Side-chain replacements in a minibinder designed against a bacterial GrpB family protein

The starting design was a 71-residue minibinder of four helices, modelled against a bacterial GrpB family protein with helices 3 and 4 forming most of the interface. All structures and effects on binding described here were computed, and none was measured.

Target sequence: MTLHLSAYSEAWPAHFETMKEALLQLFPEEARAIEHVGSTAVPGLIAKPVIDIFMAVSPFRKVEFYEERLQSEGYHYVPTGMTERYLLSSHTPEGVWTHNLHVLPYSPDFLLRNEILFRNYLRKNPDLIQEYNRLKKHLSSMPLASLEDYTRAKTGFIQQVVDKARKACGLPRQNVWTMEIEEA

Starting binder sequence: MSRKPTKEDIRLFLEVVEELREILGEPADILIKFLKDNPGATFNDFEAVLDLFPGTDDIIMMKFEKKYKAQ

Predicted complex (target, then binder):
């Protein structure tokens, strides 16, 4: 396993749109929204060259339904233990990781998810993009002792951006680091 | 292609995640559960699960690599 961050590529939006079209053809009745998320969705942002996708569906079917249909696009299910969200990852035949697909139940507030708010806010704020790039840029050269400070700086940055984005939408603050695994 | 982690690889990943748990919160708990529940998972599967938490994947990987080399 090797960490690889790349400068932003102008090809990433096209890679997303190609997969979005395939998903719409595979799930014409189920796919209610398909969004490019993660760092590859923010022009100018350093990222792993893996396209992160949220596909919000209605109805939300059992994972086998998605896995069976997505094999044609190179996806396999990754069993995270989460019940309200499926993770599938795709690789080329050579084993190159290309996409991570998150299948989630659609809701009317889908576009208010923190991942989408984060993306939208960074897209409109070049100074924040530059700040996030600076945080990421020197990771590979950091000594082990510095990684905890880097972790706090990075998690704090993400929280601050989401706080600003939620405030701009009139939403209460949420701690983004309290993701739910599943409901008991 | 993608290979399975050794028992030592899994132990090092768990050590890294536990050391970061107070900072990462619930993302760390998800990853710990995944590692314990899926002993047959490949390194590709590990990378995919880390990507659920895009602010943490690079940190976990870098800490693992540094600990691995220090052995």

Binder helix 3 lay across the target's strands and adjoining loops, where its Asp45 hydrogen-bonded to target His76 and its Asp51 formed a salt bridge with target Lys48. Helix 4 rested against a helical region, with binder Ile59 and Met62 covering a patch that included target Leu147 and Thr151, and binder Asp58 paired with target Lys154. Helices 1 and 2 added contacts around target Arg152 and the loop bearing Trp177. This design served as the first lead.

(1) F13L+T56V improved predicted binding over the starting design and became the current lead. In helix 1, Phe13 had touched target Met1, whereas Leu13 kept no steady contact. In helix 4, Thr56 had rested on target Trp177, and Val56 met Thr151 instead. Neighbouring binder Asp57 gained a salt bridge with target Lys154. Valine is about the size of threonine but has a methyl in place of the hydroxyl, which may make it easier to bury, although neither replacement was tested alone.

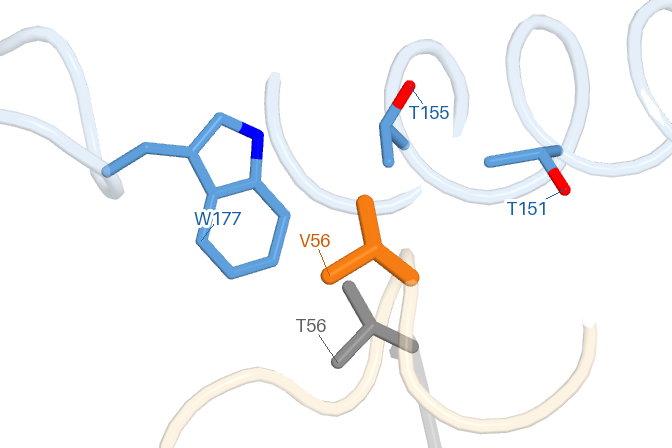
T56V beside target Thr151, Thr155 and Trp177, with the old side chain in gray, the new one in orange and target residues in blue. Throughout, dashed lines are the polar contacts of just the one model drawn; the description keeps to bonds found in a majority of the models.

(2) E47L+L52K ranked far lower than the current lead and was dropped. Both sites lay in helix 3. Leu47 kept the glutamate's contact with target Trp97 and added Leu3. Leu52 had sat against target Thr80, while Lys52 reached Met82 and came close to the positively charged Arg85. Repulsion there was a plausible cause, but removing the acid at position 47 may also have mattered.

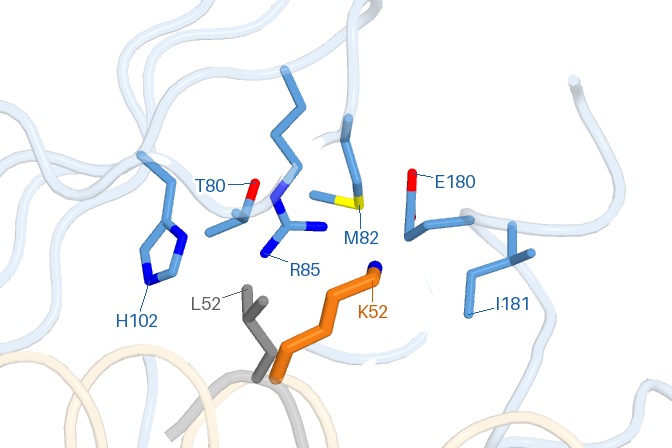
L52K among target Thr80, Met82, Arg85 and His102.

(3) With G55Y+M61V, predicted binding was essentially unchanged, and the lead was kept. Loop residue Gly55 had only grazed the target, whereas Tyr55 lay against its Trp177. In helix 4, Val61 turned a marginal contact with target Met1 into packing along Met1, Thr2 and Leu3, while binder Glu65 lost its hydrogen bond to Thr2. The added contact thus brought no net gain.

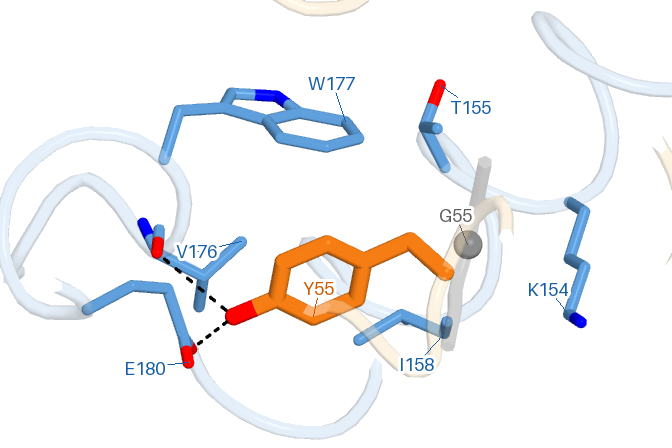
G55Y near target Lys154, Thr155, Ile158 and Trp177.

(4) A48W+D51N gave a far poorer predicted binder and was discarded. In helix 3 of the lead, Ala48 sat against target Trp97, and Asp51 bonded to target Lys48 and Asn100. The variant could not be placed on the target with confidence, so its contacts were unknown. A bulky indole may not fit where a methyl group had been, and asparagine lacks the charge needed for the salt bridge.

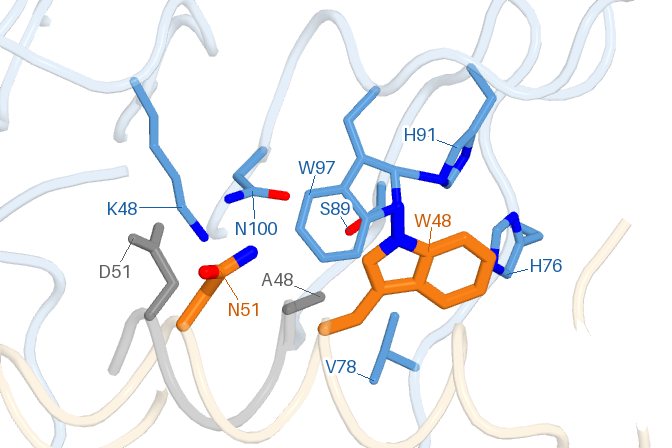
A48W+D51N with target Lys48, His91, Trp97 and Asn100.

(5) Predicted binding was greatly reduced by A48I+K66F, which was not kept. Ala48 had contacted target Trp97 and Lys66, in helix 4, target Leu144, but no reliable arrangement emerged for the variant. This second enlargement of position 48 again suggested limited room against the target's strands, though the aromatic ring at position 66 could have contributed.

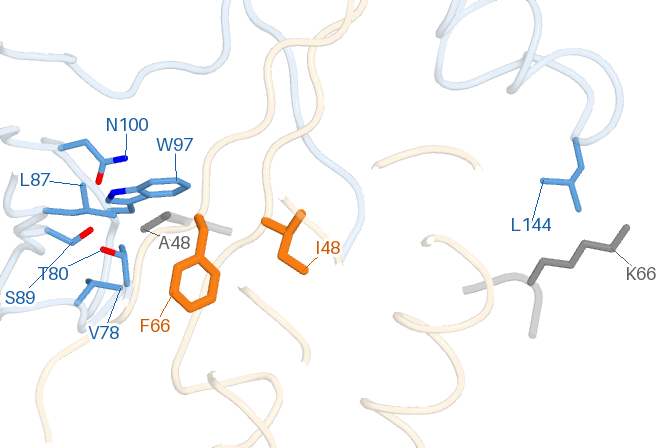
A48I+K66F laid onto the earlier design's pose, with target Ser89, Trp97, Asn100 and Leu144.

(6) A48P+D58E ranked lower, leaving the lead in place. Pro48 retained contact with target Trp97 and added Ser89. In helix 4, Glu58 kept the salt bridge to target Lys154 and added one to Lys136, but lacked the aspartate's hydrogen bond to Tyr150. Binder Asp57 also lost its bridge to Lys154, and binder Asn44 its hydrogen bond to target His91. Proline may have strained helix 3, or the longer acid may have unsettled the pairing around Lys154.

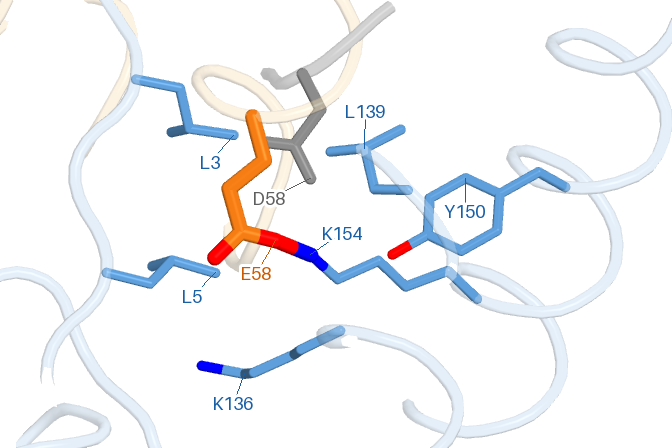
D58E with target Leu3, Lys136, Tyr150 and Lys154.

(7) V49L+D51A ranked about level with the current lead and was not adopted. In helix 3, Leu49 settled against target Thr80, which valine had only brushed. Ala51 gave up the bonds to target Lys48 and Asn100, but also removed a negative charge from beside target Asp52. These effects may have cancelled. Asp51 was dispensable in this setting, which cast more suspicion on the tryptophan in variant 4.

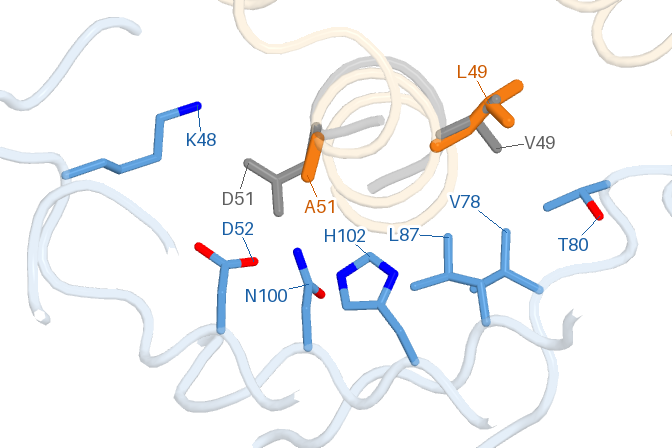
V49L+D51A near target Lys48, Asp52, Thr80 and Asn100.

(8) V49N+I59N was expected to hurt binding severely and was set aside. Val49 had lightly touched target Val78, Thr80 and Leu87, while Ile59, in helix 4, fitted against target Leu147, Glu148 and Thr151. No dependable binding mode was found for the variant. Burying an amide without hydrogen-bond partners is costly, so one or both sites probably needed a nonpolar side chain.

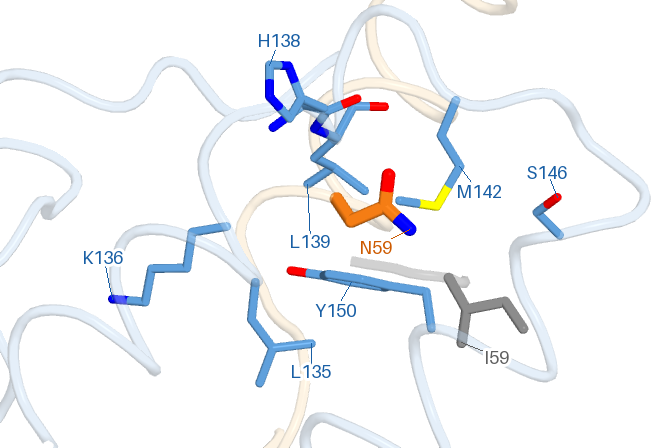
I59N laid onto the earlier design's pose, with target Leu135, Leu139, Met142 and Tyr150.

(9) D45P+E65I ranked far below the current lead, which was retained. Asp45 in helix 3 had hydrogen-bonded to target His76, and Glu65 in helix 4 to target Thr2. Neither new side chain could form such a bond, and proline might also have distorted its helix. The variant's position on the target was too uncertain to distinguish these explanations.

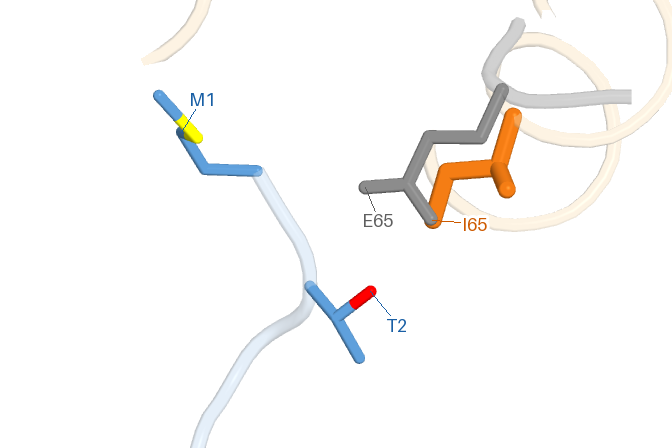
E65I laid onto the earlier design's pose, beside target Met1 and Thr2.

(10) G25S+E26K produced a better predicted binder, and both replacements were carried forward. Loop position 25 made no steady target contact as glycine or serine. At the start of helix 2, Glu26 had made none either, and Lys26 only skimmed target Thr178. Elsewhere, binder Asp57 gained a salt bridge with target Lys48, and binder Glu65 lost its bond to target Thr2. Contacts at the replaced sites did not explain the improvement.

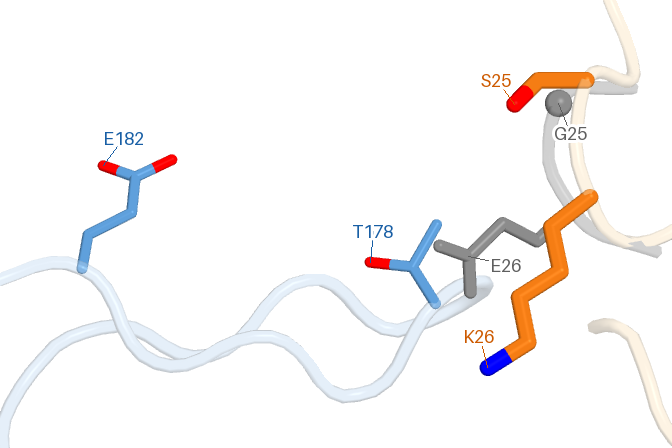
G25S+E26K with target Thr178 and Glu182.

(11) K26E+K63Q reduced predicted binding and was dropped. The restored Glu26 leaned on target Met179. In helix 4, Lys63 had touched target Leu144 and Leu147, whereas Gln63 reached only Leu147. Together with variant 10, this was consistent with a preference for lysine over glutamate at position 26, perhaps because the nearby target tail was acidic, but each comparison included a second replacement.

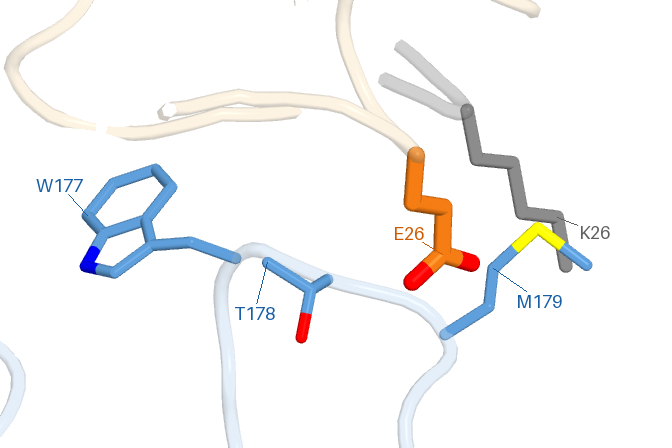
K26E beside target Trp177, Thr178 and Met179.

(12) I23D+Y68L ranked higher and took over as the current lead. In helix 1, Ile23 had presented a hydrocarbon side chain to the charged target residues Glu148 and Arg152, and Asp23 instead formed a salt bridge with Arg152. The backbone of binder Pro54 gained a hydrogen bond to target Thr155, while binder Asp57 lost its bridge to target Lys48. Position 68, in helix 4, had no steady target contact before or after. The new charge pair was therefore the likelier explanation, although it was not isolated.

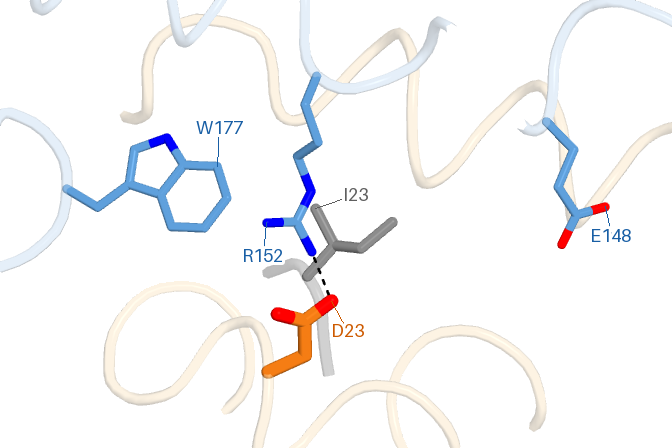
I23D with target Glu148, Arg152 and Trp177.

(13) For L24F+P54N, predicted binding was sharply reduced, and the lead stood. In helix 1, Phe24 kept the leucine's contact with target Trp177 and added Thr155. Loop residue Pro54 had nestled against target Ile158 and Val176, with backbone hydrogen bonds to Thr155 and Trp177. Asn54 bonded instead to target Tyr132 and Lys154, and binder Asp57 lost its bridge to that lysine. The rigid, nonpolar proline may have organised this loop, though crowding by Phe24 could not be excluded.

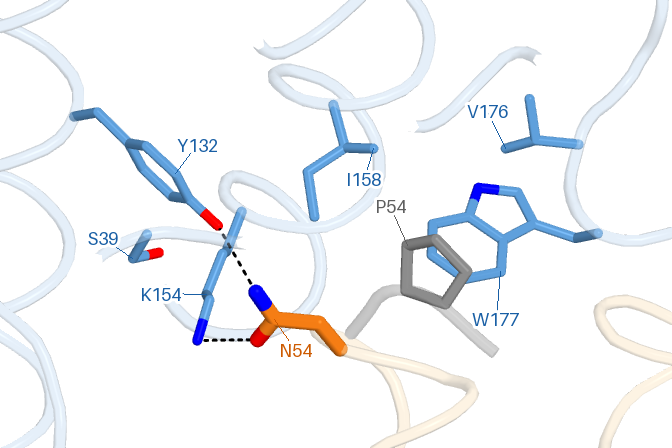
P54N among target Tyr132, Lys154, Ile158, Val176 and Trp177.

(14) V56F+D58E was a much poorer predicted binder and was not kept. Val56 lay against target Trp177 in the lead, but Phe56 found no steady partner. Glu58 preserved the bridge to target Lys154 and added contacts with Leu3, Leu139 and Tyr150. However, binder Asp23 lost its bridge to target Arg152, and binder Pro54 its bond to target Thr155. The larger side chains in helix 4 may have nudged the binder out of position.

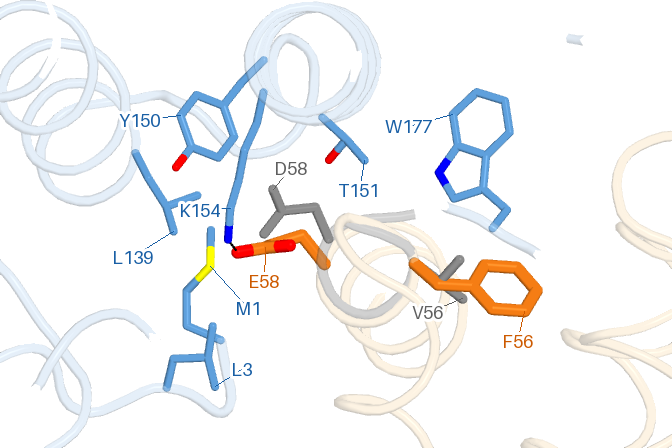
V56F+D58E with target Leu139, Tyr150, Lys154 and Trp177.

(15) D45L+K66N ranked far lower and was discarded. Leu45 still touched target Val78 but lost the aspartate's hydrogen bond to His76. Asn66 stayed against target Leu144 but lost the lysine's salt bridge with Glu148. Each site thus kept some packing while giving up a polar interaction. Variants 5 and 9 also fitted the inference that these residues were hard to replace, without separating their contributions.

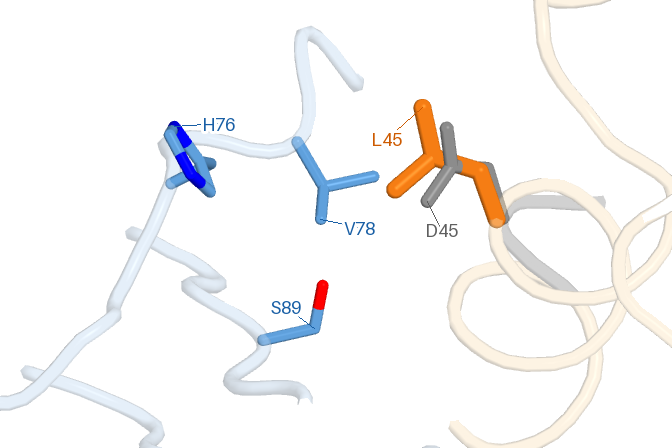
D45L beside target His76, Val78 and Ser89.

(16) I30L+V56L was expected to hurt binding, so the lead remained. Leu30, in helix 2, met target Met82 as isoleucine had, and Leu56 met target Trp177 as valine had. Binder Glu47 no longer rested against target Lys48, but the contacts otherwise offered little explanation. Alongside variants 1 and 14, the result suggested that position 56 suited a compact nonpolar residue.

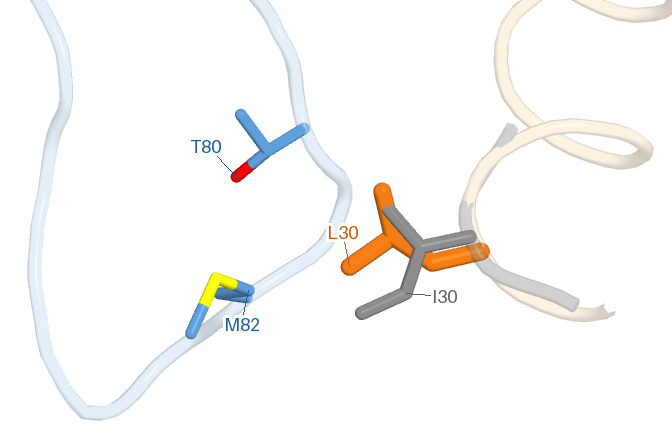
I30L near target Thr80 and Met82.

The best design overall was variant 12, which carried F13L+I23D+G25S+E26K+T56V+Y68L. It ranked far higher than the starting design, and its interface was predicted with confidence.

Final binder sequence: MSRKPTKEDIRLLLEVVEELREDLSKPADILIKFLKDNPGATFNDFEAVLDLFPGVDDIIMMKFEKKLKAQ

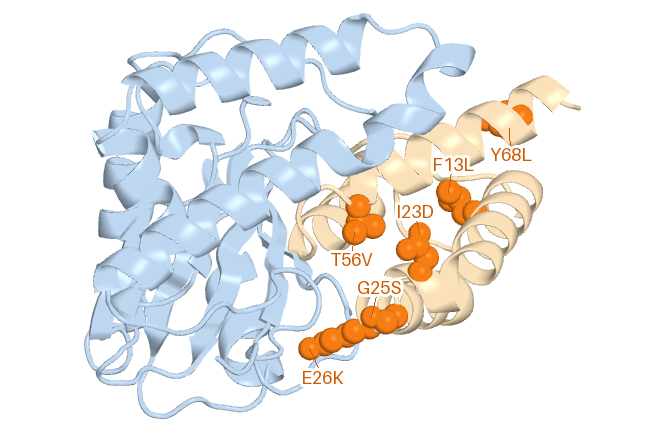
The whole final complex, with the target in pale blue, the binder in pale orange and side chains that differ from the start as orange spheres.

Taken together, the predictions favored a close nonpolar fit around target Trp177, supplied by binder Leu24, Pro27, Phe53, Val56 and Ile59, with Pro54 adding backbone hydrogen bonds. Binder Met62 extended this surface toward target Leu144 and Leu147, and a small Ala48 suited the site beside target Trp97. Around these patches, the favored side chains complemented the target's polar groups: binder Asp23 for target Arg152, Asp45 for His76, Glu47 for Lys48, Asp57 and Asp58 for Lys154, and Lys63 and Lys66 for Glu148.

Because replacements came in pairs, preferences at single positions remained inferences. The predictions tolerated the changes that included Leu49, Ala51, Tyr55 and Val61. They argued against larger side chains at binder positions 48, 56 and 58, proline at 45 or 48, a positive charge at 52 near target Arg85, asparagine at the nonpolar positions 49, 54 and 59, and loss of the polar interactions made by Asp45 and Lys66.